Side-chain replacements in a nanobody modelled against an Immunity protein 30 domain

The starting design was a 119-residue nanobody (VHH) that sat with all three CDR loops against a largely helical surface of its target, an Immunity protein 30 domain-containing protein from Thermoactinomycetaceae. All structures and outcomes here were computed, and none was confirmed by experiment.

Target sequence: MNCLYSRLKRLLEITESEEYDIDSRNYPLLEKKCEAMIGEIRGYLETSASKDEIEDIIKSYPAIVYLLRVDLAFDLFHQAFMLGSLDKDVIIAFARFIYAYGPDWDEESKRIEEFVAENKLEEAVKIALSVKYD

Starting design: EVKLVESGGGLVQPGGSLRLSCAASGFTGIVIISGWYRQTPGKQRDLVADIRHGGGTKYGDSVKGRFTISRDNTKNTVYLQMNSLKPEDTAVYYCARLDLEEFHGTVYWGQGTQVTVSS

Predicted complex (target, then binder):
């Protein structure tokens, strides 16, 4: 079992539950638990996760980045790229993710896909790393 | 069986309003983009509005400020509120949806609904 995936899945079991609702009595406790879990996941990403581990998640479970909190989804992609990923499927997944999030990155998404089509993967990743959430 | 059904089109006078609906059924994937396109005979389909997975919206230049796209996830339905309608808004309006299924996106289209704006 992919260790990173197991951590992400446990987080999603909470955030996708009916009880994870700002109007729910349990929400303050669940929110606090989720923030702690996100902190642990970020620590694992920065110190322990391998490039292959991250690539496997994105390629095997492409819907996951749309279910995660957006800043964590960005962290996942960016860590893979910072670890040297040049995987075409991961790069395209990022381009589609930023396109789907909102129109502000439509140009970057288009440029990334164009570079991938030209097999200029380093240039595509350079653009991908220039797209910052916040 | 996936299906998109548009409704709410019709004949309206200039300055009037219409609300289009696009009800989706049979979908099991993550919706990436939902939107409305329109087409006049002999022309390509033009973007009217889309709403992205993250909630951001994009509008065609000619409809900004007059049209509003929205969604109701509990009814799996996307709406287009069309105000201050003009004769040039006359077209067949299509709802479209890009879904993530397995390893790739699939675009689905509705059958279209006619909107006619005439004095």
């Amino acid at each position: 079992m992919n260790c990173l995936y197991s951590r992400l899945k446990r987080l999603l079991e909470i955030t996708e539950s009916e009880e994870y609702d700002i109007d729910s009595r349990n929400y303050p406790l669940l929110e606090k638990k989720c923030e702690a879990m996100i902190g642990e996941i970020r620590g694992y990403l920065e110190t322990s996760a391998s490039k292959d581990e991250i690539e496997d998640i994105i390629k095997s479970y492409p819907a996951i980045v749309y279910l995660l909190r957006v800043d964590l989804a960005f962290d996942l992609f960016h860590q893979a790229f910072m670890l040297g990923s040049l995987d075409k499927d991961v790069i395209i997944a990022f381009a589609r993710f930023i396109y789907a999030y909102g129109p502000d990155w439509d140009e970057e998404s288009k440029r990334i896909e164009e570079f991938v089509a030209e097999n200029k993967l380093e240039e595509a990743v350079k653009i991908a790393l220039s797209v910052k959430y916040d | 069986e996936v299906k998109l059904v548009e409704s709410g089109g019709g004949l309206v006078q200039p300055g009037g309003s219409l609300r289009l609906s696009c009800a989706a059924s049979g979908f099991t994937g993550i919706v990436i983009i939902s939107g409305w396109y329109r087409q006049t005979p002999g022309k390509q389909r033009d973007l009217v509005a889309d709403i992205r997975h993250g909630g951001g919206t994009k509008y065609g230049d000619s409809v900004k400020g007059r049209f509003t796209i929205s969604r109701d996830n509990t009814k799996n339905t996307v709406y287009l509120q069309m105000n201050s309608l003009k004769p040039e808004d006359t077209a067949v309006y299509y709802c479209a949806r890009l879904d993530l299924e397995e390893f790739h996106g699939t675009v689905y289209w509705g059958q279209g609904t006619q909107v006619t704006v005439s004095s």

Residues were numbered sequentially along each chain, without an antibody numbering scheme. In CDR1, I30, I32 and I33 together covered target Y66, L67, Y99 and A100. In CDR2, R52 and K58 formed salt bridges with target D106, while H53 and G54 made backbone hydrogen bonds with target A100. In CDR3, L100 rested on target P62, A63 and Y66. Each mutant was made from, and compared with, the best binder so far, termed the baseline.

With the CDR3 replacement H104D, the complex was predicted to form more readily. The histidine had no stable contact, and the aspartate only grazed target R96. Attraction between opposite charges may have helped, although no salt bridge appeared. H104D was carried forward.

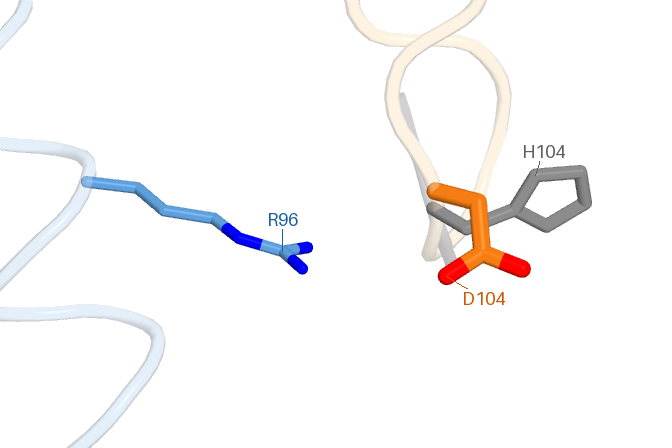
H104D beside target R96, with the old side chain in gray, the new one in orange and the target residue in blue. Dashes in these pictures mark polar contacts in a single prediction; only those that persist from model to model count as bonds in the text.

In the H53F mutant, the binder's modelled hold on the target was much stronger. This CDR2 position gave up a hydrogen bond to the backbone of target Y66, but extended its packing from Y66 and A100 to F97 and Y101. That largely aromatic patch probably suited a nonpolar ring better than a polar one. H53F joined the baseline.

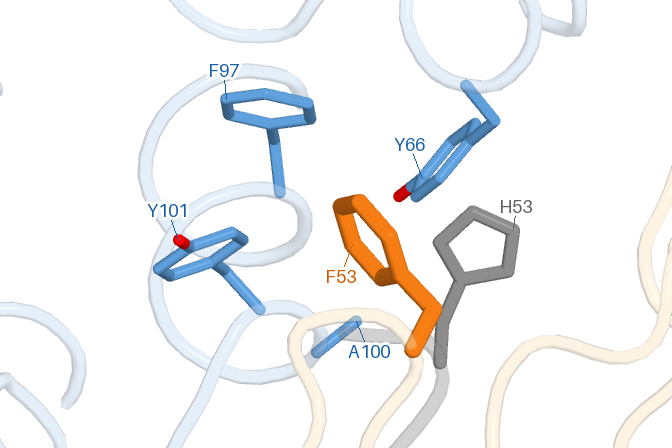
H53F among target Y66, F97, A100 and Y101.

F53L together with F103L appeared detrimental to predicted binding. Leucine at 53 kept the backbone bond to target A100 but packed against Y101 alone, while CDR3 position 103 stayed at the fringe of target S60 and P62. Reduced packing at 53 was a plausible cause, though the pair did not isolate it. Neither replacement was kept.

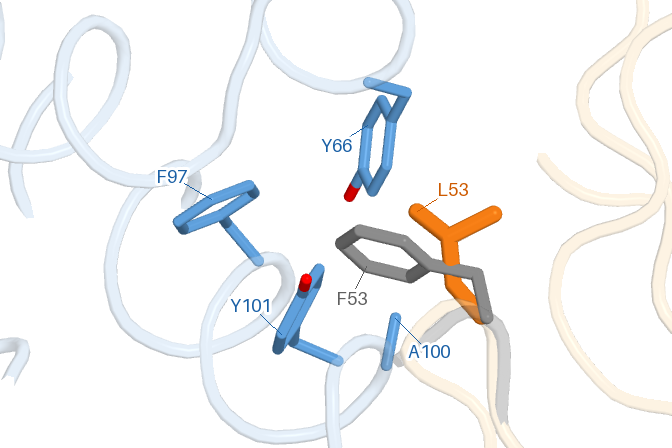
F53L with target Y66, F97, A100 and Y101.

Modelling placed G56S, in CDR2, far below the baseline. Both glycine and serine merely brushed the target near P103, but binder F53 lost its contact with target F97. Glycine can adopt backbone angles unfavorable to other residues, and the loop may have depended on that freedom.

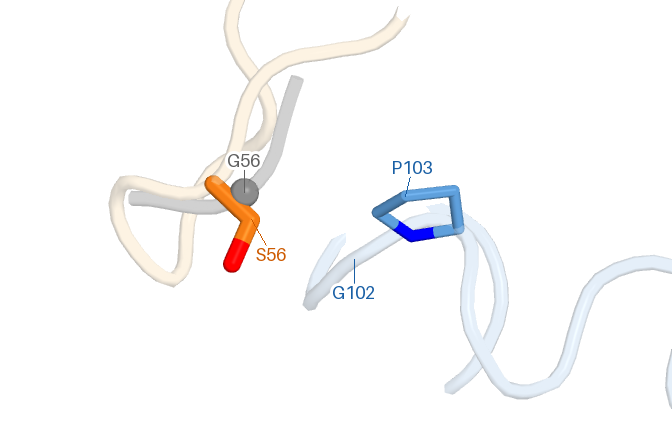
G56S near target G102 and P103.

The mutant combining R52T and T57S in CDR2 was predicted to perform far worse than the baseline. It could not be placed reliably on the target, so its contacts were unknown. R52 had lain along target Y99 through P103, hydrogen-bonded to that backbone and paired with D106, whereas T57 had only skimmed target P103. Loss of the long, charged arginine was the likelier explanation, but neither replacement was tested alone.

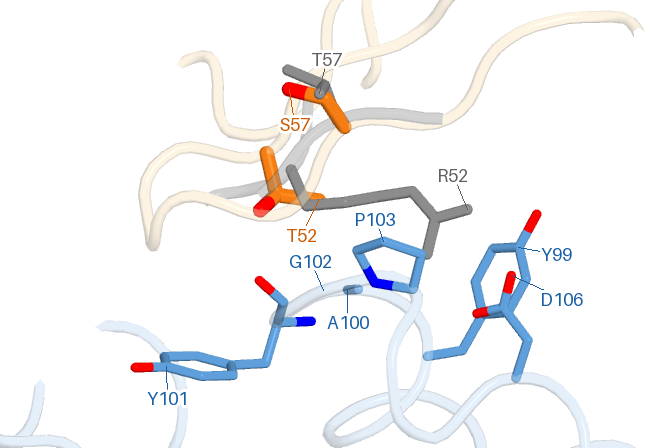
R52T and T57S laid onto the earlier design's pose, with target Y99 through P103 and D106.

When the binder carried G54F in CDR2 and E102F in CDR3, the complex was expected to form far less readily. F54 packed against target Y66, V70, F97, A100 and Y101, while F102 found no lasting partner. Meanwhile, binder I30, I33 and R52 lost packing against target L67, A100 and Y99, respectively. The added bulk may have displaced established contacts, although either replacement could have contributed.

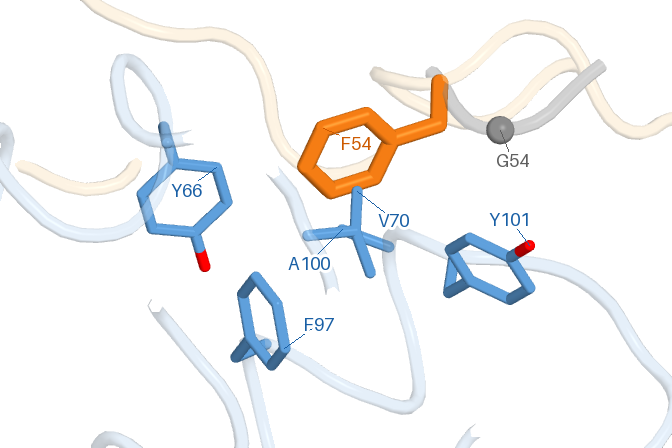
G54F with target Y66, V70, F97, A100 and Y101.

In the G56R mutant, the computed hold on the target was much weaker. The arginine formed a salt bridge with the target's D104, but binder R52 no longer packed against target A100, nor F53 against target F97. As with serine, a side chain here seemed to disturb CDR2, and the new charge pair did not compensate.

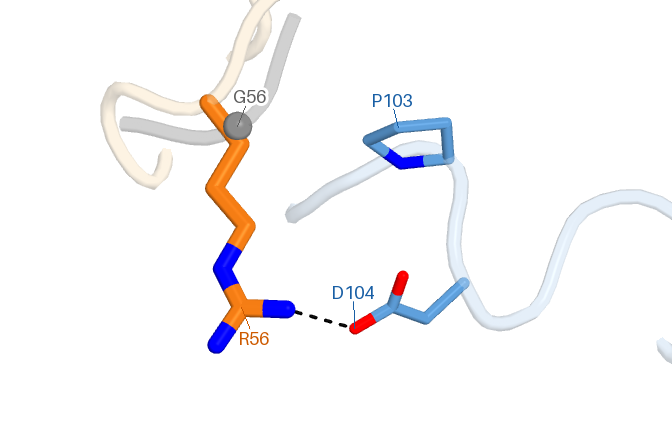
G56R near target P103 and D104.

I33A in CDR1, combined with G105E in CDR3, appeared beneficial to predicted binding. The alanine surrendered most of the isoleucine's contact with target Y99 and A100, while binder I32 shifted from target Y66 to Y99. Where glycine had made no steady contact, E105 lay against target R96 and formed a salt bridge with it. That pairing offered a reasonable explanation, but the two effects were not separated. Both replacements entered the baseline.

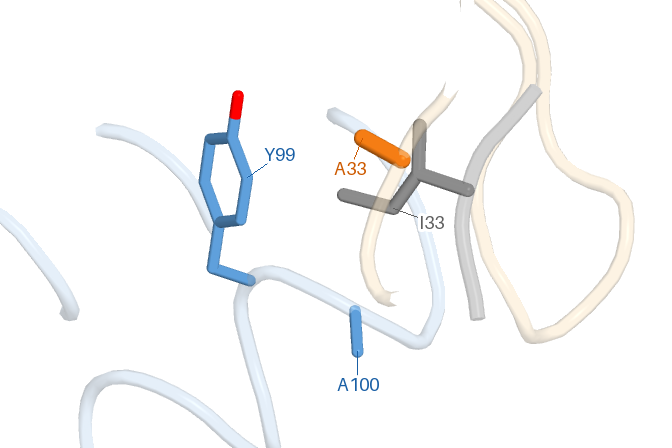
I33A beside target Y99 and A100.

The calculation ranked F53L with E102D below this new baseline. Leucine retained the contacts with target Y66, A100 and Y101, and either acidic residue at 102 only grazed target P62. The contacts did not explain the decline.

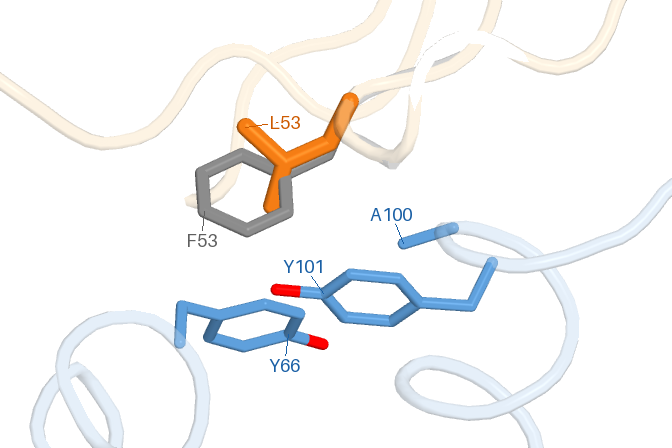
F53L with target Y66, A100 and Y101.

The CDR3 mutant L100K was predicted to perform worse than the baseline. Leucine had rested on target P62 and Y66, whereas lysine kept only P62. A flexible, charged side chain was presumably a poorer match for these rings.

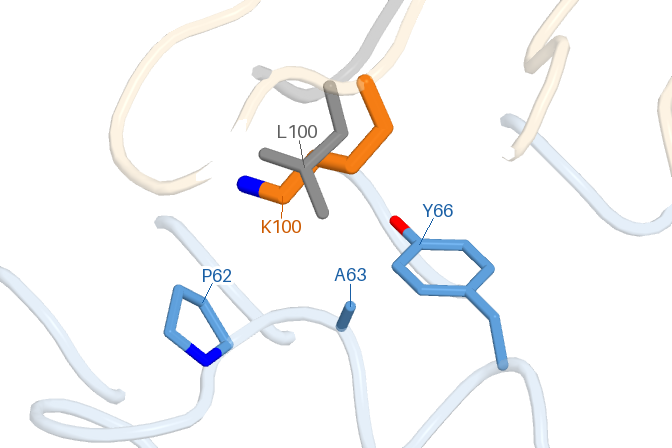
L100K near target P62, A63 and Y66.

With F53L alone, the complex was predicted to form less readily. Leucine again reached target Y66, A100 and Y101 and kept the backbone bond, so the difference may have lain in how well a flat ring fitted beside the tyrosines. This result suggested that F53L had contributed to the decline of both double mutants containing it.

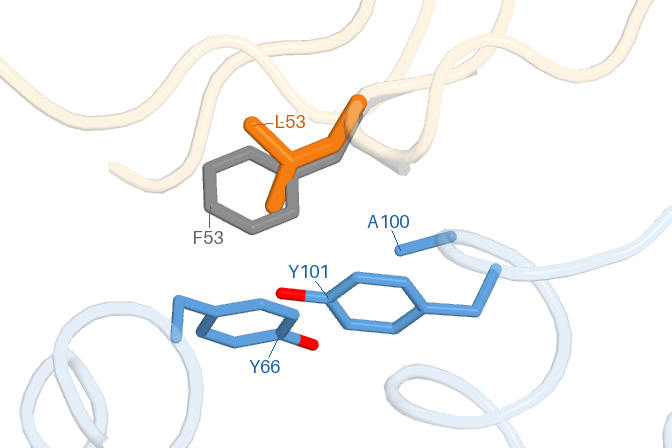
The single replacement F53L beside target Y66, A100 and Y101.

In the mutant carrying I30L and E105W, the modelled hold was weaker. In CDR1, leucine covered target A63 and Y66 as isoleucine had. Tryptophan still lay against target R96 but could not form the salt bridge. The lost charge was the more evident cause, though altered shape at 30 could also have mattered.

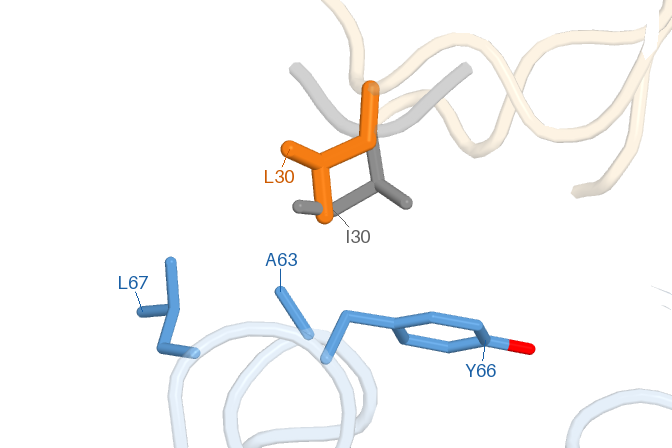
I30L with target A63, Y66 and L67.

F53E appeared highly detrimental to computed binding. The backbone bond with target A100 survived, but the packing against Y66, A100 and Y101 disappeared. A carboxylate is costly to remove from water and was probably ill suited to this hydrophobic patch.

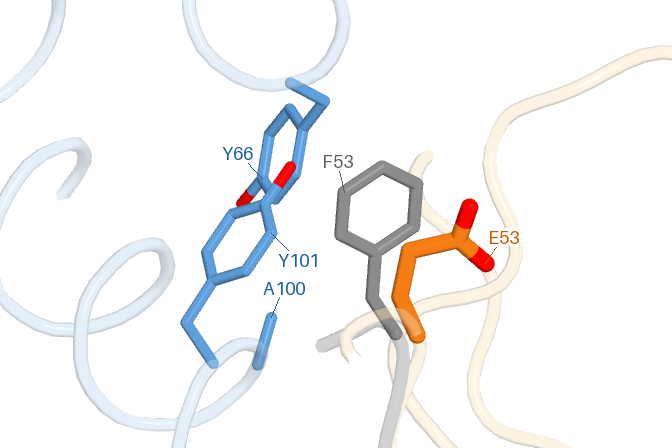
F53E among target Y66, A100 and Y101.

Modelling put G54L with E105D below the baseline. L54 kept the backbone bond to target A100 and added packing against Y101, and D105 preserved the salt bridge with target R96. However, binder F103 lost its packing against target P62. Crowding at 54 or the shorter reach of aspartate could have been responsible.

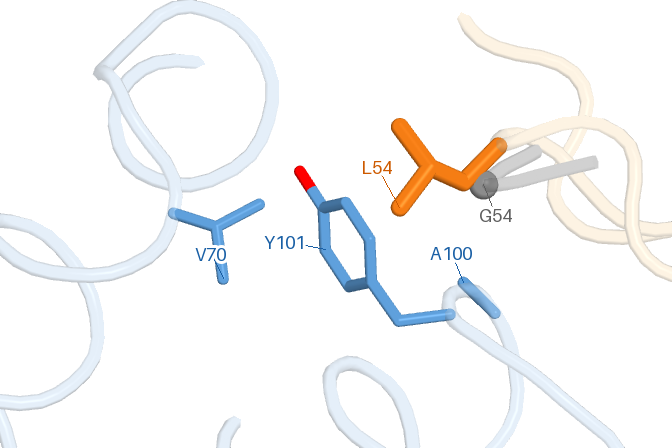
G54L near target V70, A100 and Y101.

The CDR3 mutant F103R was predicted to perform about on a par with the baseline. Phenylalanine had rested on target S60 and P62, and arginine retained P62, suggesting that this position tolerated quite different chemistry. The baseline kept F103.

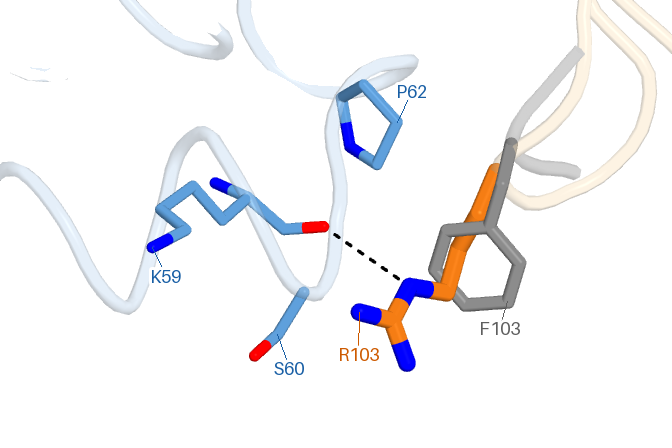
F103R beside target K59, S60 and P62.

With K58Y in CDR2, the complex was expected to form less readily. Tyrosine preserved the packing against target P103 but lost the salt bridge with D106, which implied that the lysine's charge mattered.

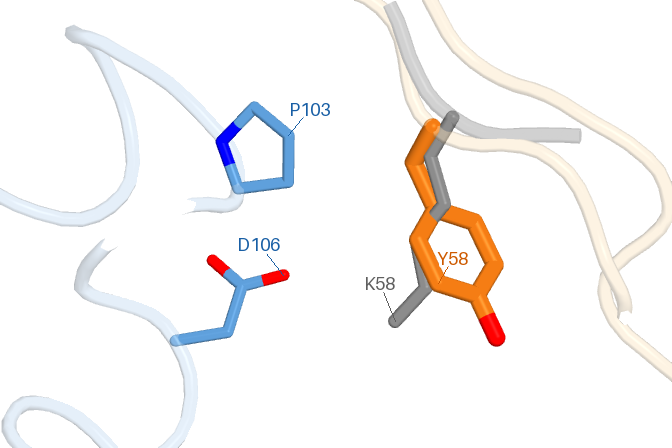
K58Y with target P103 and D106.

The best design overall carried I33A, H53F, H104D and G105E. Its interface was modelled with confidence, and its predicted binding was far better than that of the starting design.

Final design: EVKLVESGGGLVQPGGSLRLSCAASGFTGIVIASGWYRQTPGKQRDLVADIRFGGGTKYGDSVKGRFTISRDNTKNTVYLQMNSLKPEDTAVYYCARLDLEEFDETVYWGQGTQVTVSS

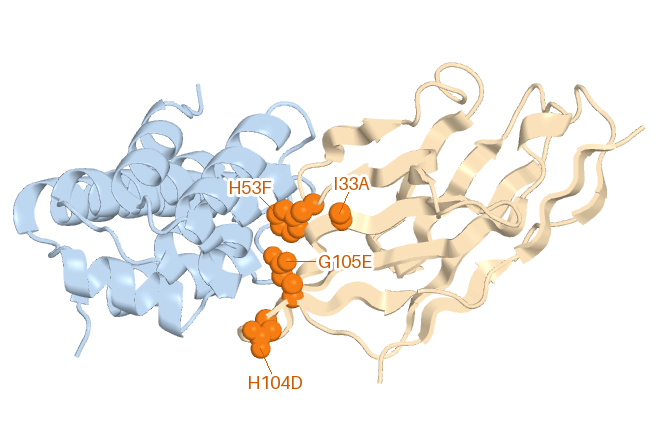
The whole final complex, with the target in pale blue, the binder in pale orange and the side chains that differ from the start as orange spheres.

Taken together, the predictions favored an interface centered on CDR2. A nonpolar aromatic ring at binder position 53 suited target Y66, A100 and Y101, and the long, positive R52 and K58 suited target P103 and D106. Around this core, they favored aliphatic residues at binder 30 and 100 beside target Y66, and acidic residues at binder 104 and 105 near target R96, although the evidence for 30 and 105 came only from paired replacements. Alanine was accommodated at binder 33, and either phenylalanine or arginine at 103.

The predictions argued against leucine, histidine or especially glutamate at binder 53, lysine at 100, and removal of the charges facing target D106 and R96. They also favored keeping glycine at binder 56 and, less certainly, at 54, where mutants with larger residues gained contacts yet fared worse.